Mutating a nanobody against a ribosomal RNA adenine methylase domain

An exposed β-strand poses a mixed chemical problem: its backbone needs hydrogen-bond partners, while its greasy side chains need cover. The site here, on a ribosomal RNA adenine methylase transferase N-terminal domain-containing protein from a Chloroflexota bacterium, combined such a strand with neighboring helices and a proline-rich loop. All structures and outcomes were computed, so statements about binding are predictions rather than measurements.

Target sequence: MRHLLEAAPPPELLVLTVQREVAERMVASPPEMSLLALGVQFYCTPRIVGRIPAGAFYPRPKVDSAVVRLDRRDDSPAGDVTADAFFRTARAGFSQPRKQLRNSLAAGLGVAASQAEQWLAAAGIVQQRRAETLTLAEWGALARAVEGRSWGPRS

Starting nanobody: QVQLQESGGGLVQAGGSLRLSCAASERTFSFAAMGWFRQGPGKEREFAAAIVWVLEETYYADSVKGRFTISRDNDKNTVYLQMNSLKPDDTAVYYCAAARSTNLNVGFNASNFSYWGQGTQVTVSS

Structure prediction before any mutation:
Amino acid sequence: MRHLLEAAPPPELLVLTVQREVAERMVASPPEMSLLALGVQFYCTPRIVGRIPAGAFYPRPKVDSAVVRLDRRDDSPAGDVTADAFFRTARAGFSQPRKQLRNSLAAGLGVAASQAEQWLAAAGIVQQRRAETLTLAEWGALARAVEGRSWGPRS
Amino acid sequence: QVQLQESGGGLVQAGGSLRLSCAASERTFSFAAMGWFRQGPGKEREFAAAIVWVLEETYYADSVKGRFTISRDNDKNTVYLQMNSLKPDDTAVYYCAAARSTNLNVGFNASNFSYWGQGTQVTVSS
Repeated sequence: MRHLLEAAPPPELLVLTVQREVAERMVASPPEMSLLALGVQFYCTPRIVGRIPAGAFYPRPKVDSAVVRLDRRDDSPAGDVTADAFFRTARAGFSQPRKQLRNSLAAGLGVAASQAEQWLAAAGIVQQRRAETLTLAEWGALARAVEGRSWGPRS
Repeated sequence: QVQLQESGGGLVQAGGSLRLSCAASERTFSFAAMGWFRQGPGKEREFAAAIVWVLEETYYADSVKGRFTISRDNDKNTVYLQMNSLKPDDTAVYYCAAARSTNLNVGFNASNFSYWGQGTQVTVSS
């Protein structure tokens, strides 16, 4: 089987061959969102376009590979937010992924839980949410609230 | 049309440090991987370090792990190689390279990179 990586892709199209589990995490969506998926999907639309059995190893079983096509997007679903602000907030939220986001966000940003609760409310996010359940748009709204942009009634 | 321009090479004493830069004519995100290869006297070109933008992951040859750090500055479309604790065996021409596709399961081969800089000489004296 020819590898898809032998073709030279046009600008704005990237191809990665990775372990199957990595590819599955790259394309994941809520409620199984991950920091890896956010990192990919902030910039690109990922799609698994092929799978490659572990053909270099005989006769042992090994983790399969997957081919991921990445189409760069010009507009982010996260909205009006810098990558730095977005990922600072996302990394904080994922720092304790089994905890409710109000707690992990507070710990990761070094603030009281009451401050994290205010940011979640300003972003329209229910206080009991966990990081893996948020969409990119919700992470964008949360990051804007953390930066102290227009929070509370919008105008 | 892709242009890669290295800078920062030179002569340094063993134990010293250098920082290489590679300015790209396109956004660094336009590539699946960017990295550095090197070719020492009488040797084949070998992988040194790479960064995969989408995964925010960095990769190093065993010979440079712990001493070299690859990083990027997306605002300047530039990739850096910080080289610390340099040894005479690090003497080489260092090439910046970029690829629009890569296979992370088989490692980084020079043949899989389509775009190359001119190279910058790094010389480490005893």

Numbering is sequential along each chain, and all mutations are in the binder. Initially, binder R100, T102 and L104 of CDR3 paired backbone to backbone with target V15 and T17. CDR2 covered target L16, M26, V40 and L70, while CDR1 lay near target Y43 and R72. Each mutant was made from and compared with the incumbent, the best design so far.

F31W+N105F was strongly disfavored by the calculation. Binder F31 in CDR1 had only grazed target L14, but N105 in CDR3 had hydrogen-bonded to target S65 and the backbone of V18 and Q19. Phenylalanine cannot make those side-chain bonds, a plausible cause, although the mutant had no reliable pose to inspect.

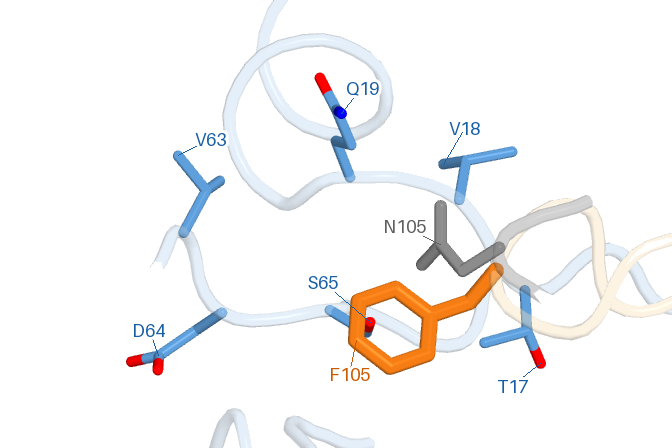
N105F overlaid on the earlier pose near target V18, Q19 and S65, with the old side chain gray, the new one orange and target residues blue. These views use one predicted model apiece and draw its polar contacts as dashes; the text goes by what most predictions agree on, which may be fewer bonds.

With T102V+N112Q, both in CDR3, the modelled interface improved, and this mutant became the incumbent. Binder V102 kept the backbone bonds to target V15 and T17, position 112 stayed out of contact, and binder L55 gained packing on target L16. Valine retains threonine's strand-friendly branching without the hydroxyl, which may suit this apolar surface, though neither mutation was tested alone.

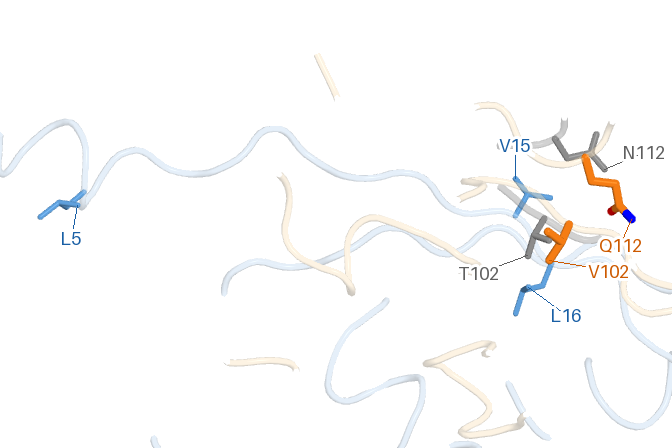
T102V+N112Q, shown with target L5, V15 and L16.

S30K+L55I+S101N made the modelled interface deteriorate. Binder K30 replaced a hydrogen bond to target E12 with a salt bridge, and N101 settled against target V15. In CDR2, I55 kept target M26 but traded L16 for L36. These contacts did not obviously explain the decline, although exposed salt bridges often barely repay the cost of shedding water.

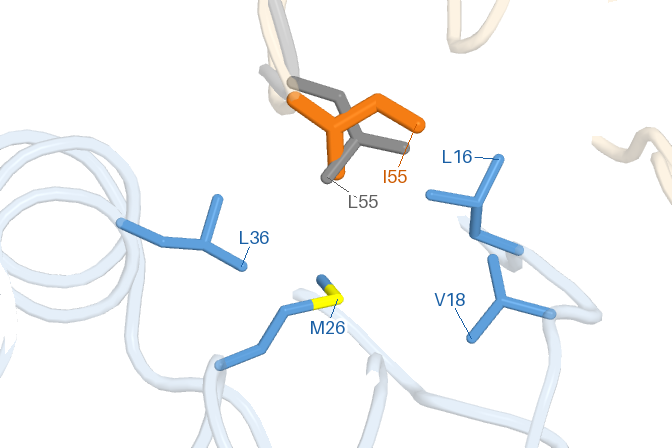
L55I among target L16, M26 and L36.

R27Y+F29Y+S30R left the modelled interface essentially unchanged. In CDR1, binder R30 packed against target E12 and formed a salt bridge with it. However, position 27 lost target P9, and Y29 gave up target R72 for a glancing contact with L14. Gains and losses may have cancelled, and the incumbent stayed.

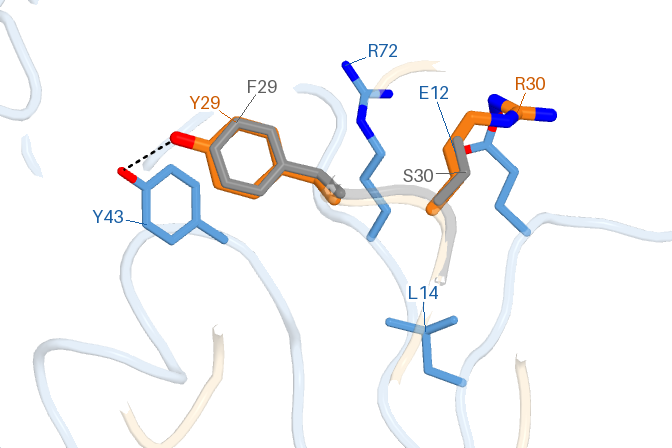
S30R and F29Y near target E12, L14 and R72.

The calculation was similarly indifferent to S30A+W53Q+S101N. Binder A30 lost the hydrogen bond to target E12, Q53 lost the tryptophan's packing on target L14 and Y43, and N105 released the target Q19 backbone. Compensation perhaps came from binder N101 meeting target V15, R27 and T28 engaging target R72, and F29 reaching target Y43.

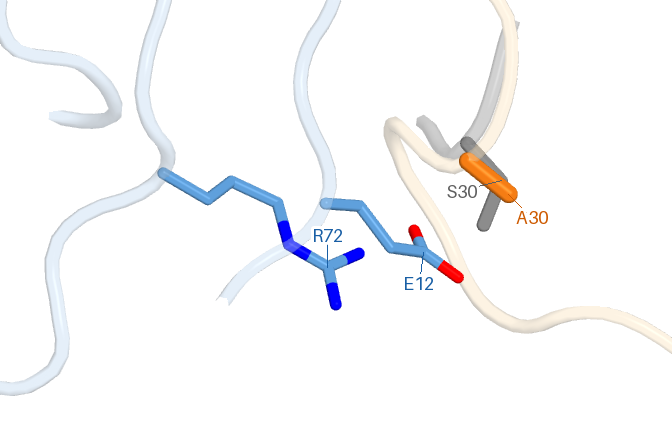
S30A beside target E12 and R72.

For S30K+L55N+L104A, the modelled interface deteriorated sharply. No dependable pose emerged, so the explanation rested on the old contacts. Binder L55 had covered target L16 and M26, and L104 had covered target V18. A polar asparagine and a short alanine probably shielded those hydrophobic groups poorly, though K30 could also have contributed.

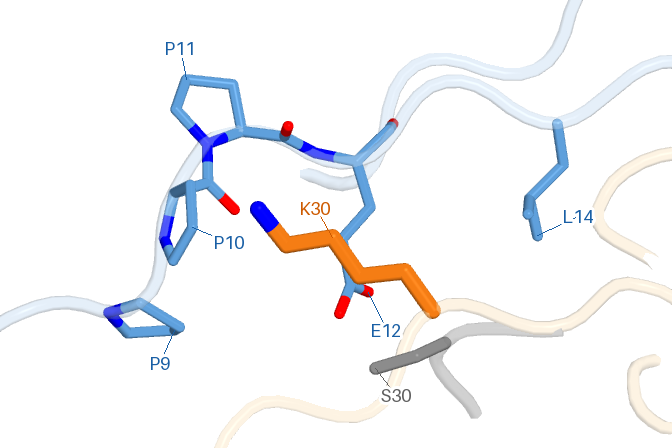
S30K overlaid on the earlier pose, near target P11, E12 and L14.

F29I+V52A+L55I was neither favored nor disfavored. Binder I29 kept target R72 and added Y43. A52 no longer reached target L16, and I55 again moved from L16 toward L36, but binder A32 took up packing on L16. This patch apparently tolerated some reshuffling of apolar partners.

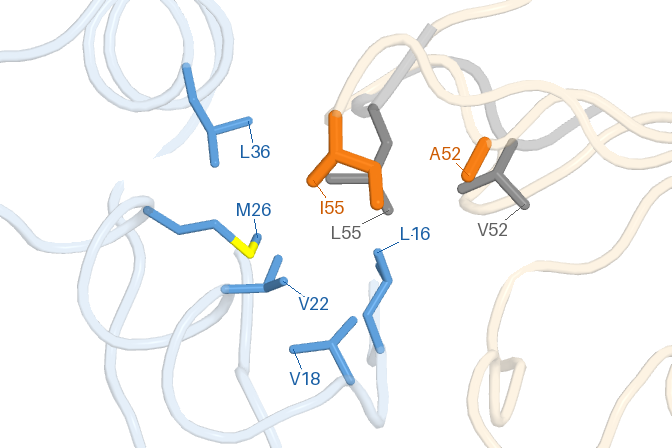
L55I and V52A around target L16, M26 and L36.

F29Q+A32Y+W53E fared much worse in the calculation and gave no trustworthy pose. Binder F29 had rested on target R72, and W53 on target L14 and Y43; both rings became polar groups. Meanwhile, tyrosine replaced a small alanine close to the target strand. Lost packing, crowding or both could have been responsible.

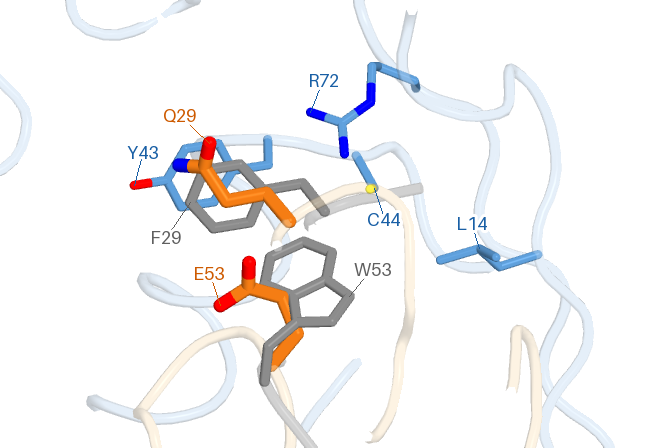
W53E and F29Q with target L14, Y43 and R72.

V54I+E56G+S101E improved the modelled interface and was carried forward. In CDR2, the slightly longer binder I54 kept target V40 and L70 and added Y43, plausibly filling the hollow between helix and sheet. Binder E101 packed on target V15, which serine had only brushed. Position 56 made no lasting contact either way, and the credit could not be divided.

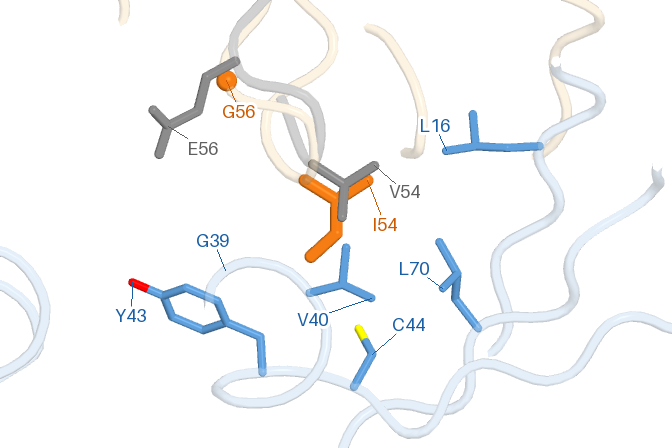
V54I and E56G with target V40, Y43 and L70.

S30R+E101S+V102T, which reversed two accepted mutations, was heavily disfavored. Yet binder R30 formed a salt bridge with target E12, S101 still packed on target V15, and T102 retained the backbone pairing, so the contacts explained little. Since S30R had appeared in a neutral mutant, the reversions were the likelier cause.

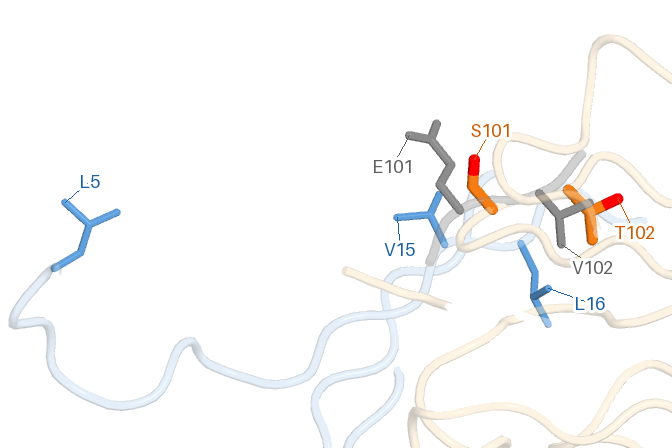
V102T and E101S with target L5, V15 and L16.

The modelled interface also deteriorated markedly with R27K+F29Y+L104D. Binder K27 escaped the like-charge approach to target R72, and Y29 added target Y43. However, D104 lost the packing on target V18 while keeping its backbone bond to T17, and binder V52 let go of target L16. A carboxylate in place of leucine's hydrophobic cover seemed the most likely liability.

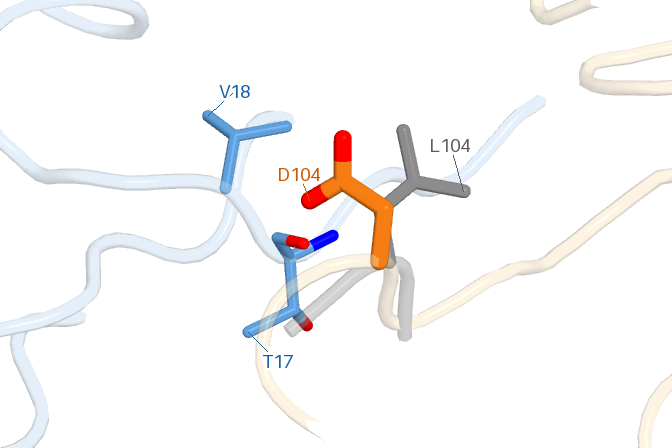
L104D beside target T17 and V18.

S30G+F31Y+W53Y was disfavored by the calculation. Binder positions 30 and 31 stayed marginal, while Y53 only skimmed target Y43 and lost L14. The smaller ring may have covered less, but glutamine there had been tolerated in another combination, so added flexibility from G30 might also have mattered.

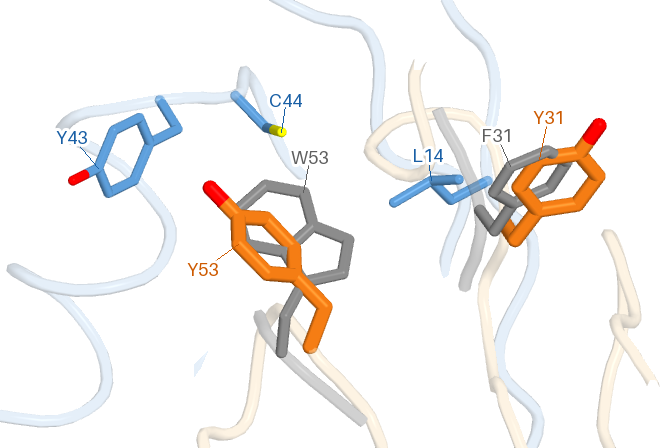
W53Y and F31Y near target L14, Y43 and C44.

V102I+N103Y+L104K caused a large deterioration in the model, leaving no credible pose. These binder positions had run along target V15, T17 and V18, with N103 resting on T17. Extra bulk could have disturbed the strand pairing, and lysine brought a charge to where leucine had covered V18.

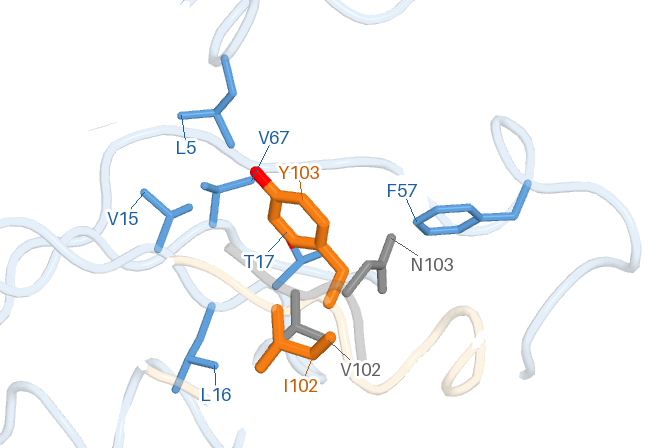
V102I and N103Y overlaid on the earlier pose, with target V15, L16 and T17.

F31Y+A32P+A33L was favored by the calculation and took over as incumbent. Of these CDR1 residues, only P32 made steady contact, on target L14. Nearby, binder F29 gained target L14 and C44, and S30 hydrogen-bonded to the target P11 backbone. Proline may have stiffened the loop into a better fit. The gain came despite losses: binder V52 left target L16, W53 left target L14, and R100 lost its backbone pairing with target V15.

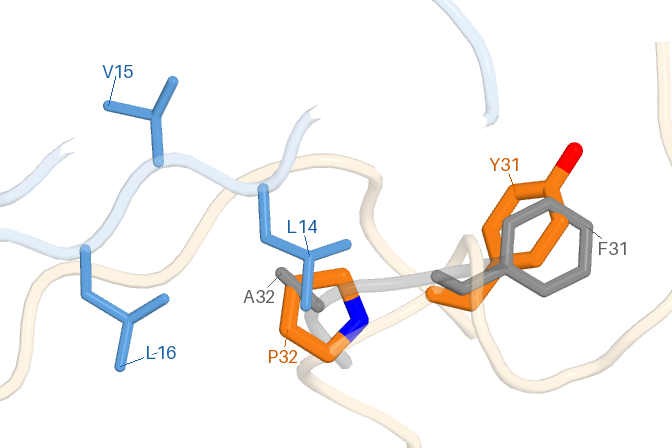
A32P and F31Y alongside target L14, V15 and L16.

With F29E+N105L+V106F, the modelled interface deteriorated badly. Binder L105 packed on target T17, V18, F57 and S65, and F106 on target F57, P59 and P61. But the hydrogen bond to S65 vanished, and E29 lost the ring's packing on target L14, C44 and R72. Binder S30 and R100 also lost bonds to the target backbone at P11, P10 and L13. New hydrophobic contact apparently could not offset these losses.

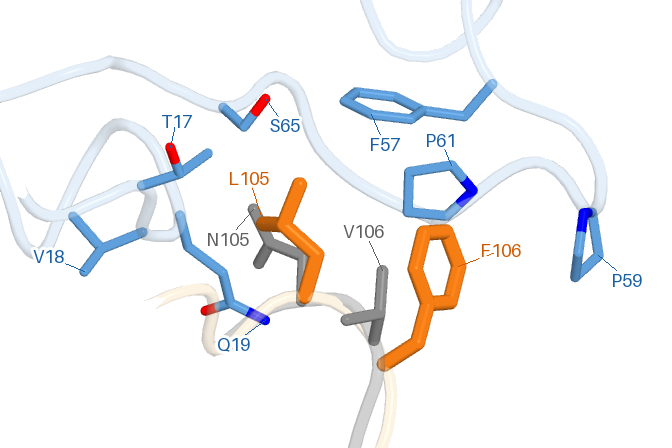
N105L and V106F near target V18, F57, P61 and S65.

F29V+R100S+E101Q was strongly disfavored as well. Binder R100 had packed on target A8 and P9 and hydrogen-bonded to the backbone of P9, P10 and L13, which serine was presumably too short to reach. Q101 lost the glutamate's packing on target H3, P9 and V15, and V29 only grazed target L14 and R72. Binder S30 released target P11 and I54 left target L16, while gains by N105 on target V18 and V106 on target F57 did not compensate.

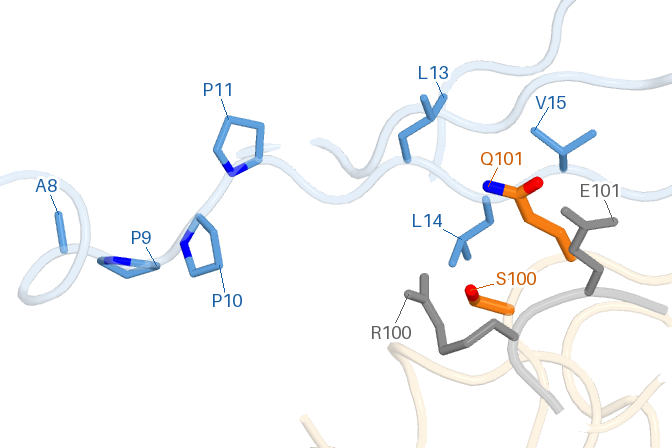
R100S and E101Q with target A8, P9, P10, L13 and V15.

The best design overall carried F31Y+A32P+A33L+V54I+E56G+S101E+T102V+N112Q. The calculation favored it greatly over the start and modelled its interface with confidence.

Final nanobody: QVQLQESGGGLVQAGGSLRLSCAASERTFSYPLMGWFRQGPGKEREFAAAIVWILGETYYADSVKGRFTISRDNDKNTVYLQMNSLKPDDTAVYYCAAAREVNLNVGFNASQFSYWGQGTQVTVSS

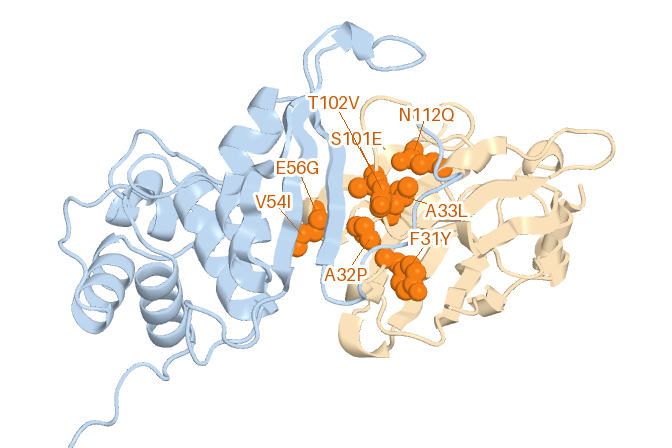
The final complex, with the target pale blue, the binder pale orange and side chains differing from the start as orange spheres.

With the caveat that mutations always came in groups, the predictions favored a CDR3 paired with the backbone of target V15 and T17. Along it, they favored binder valine at 102 over target L16, leucine at 104 over target V18, and asparagine at 105 bonding to target S65. Long side chains, binder R100 and E101, reached the target's proline-rich loop.

Around that strand, the predictions favored hydrophobic cover: binder F29 and P32 on target L14, W53 on target Y43, I54 among target V40, Y43 and L70, and L55 on target L16 and M26. Combinations to avoid, by the calculation, were those that shortened or charged binder position 104, made 105 hydrophobic, truncated 100, or put glutamate or glutamine at 29. A salt bridge from binder position 30 to target E12 never accompanied a predicted improvement.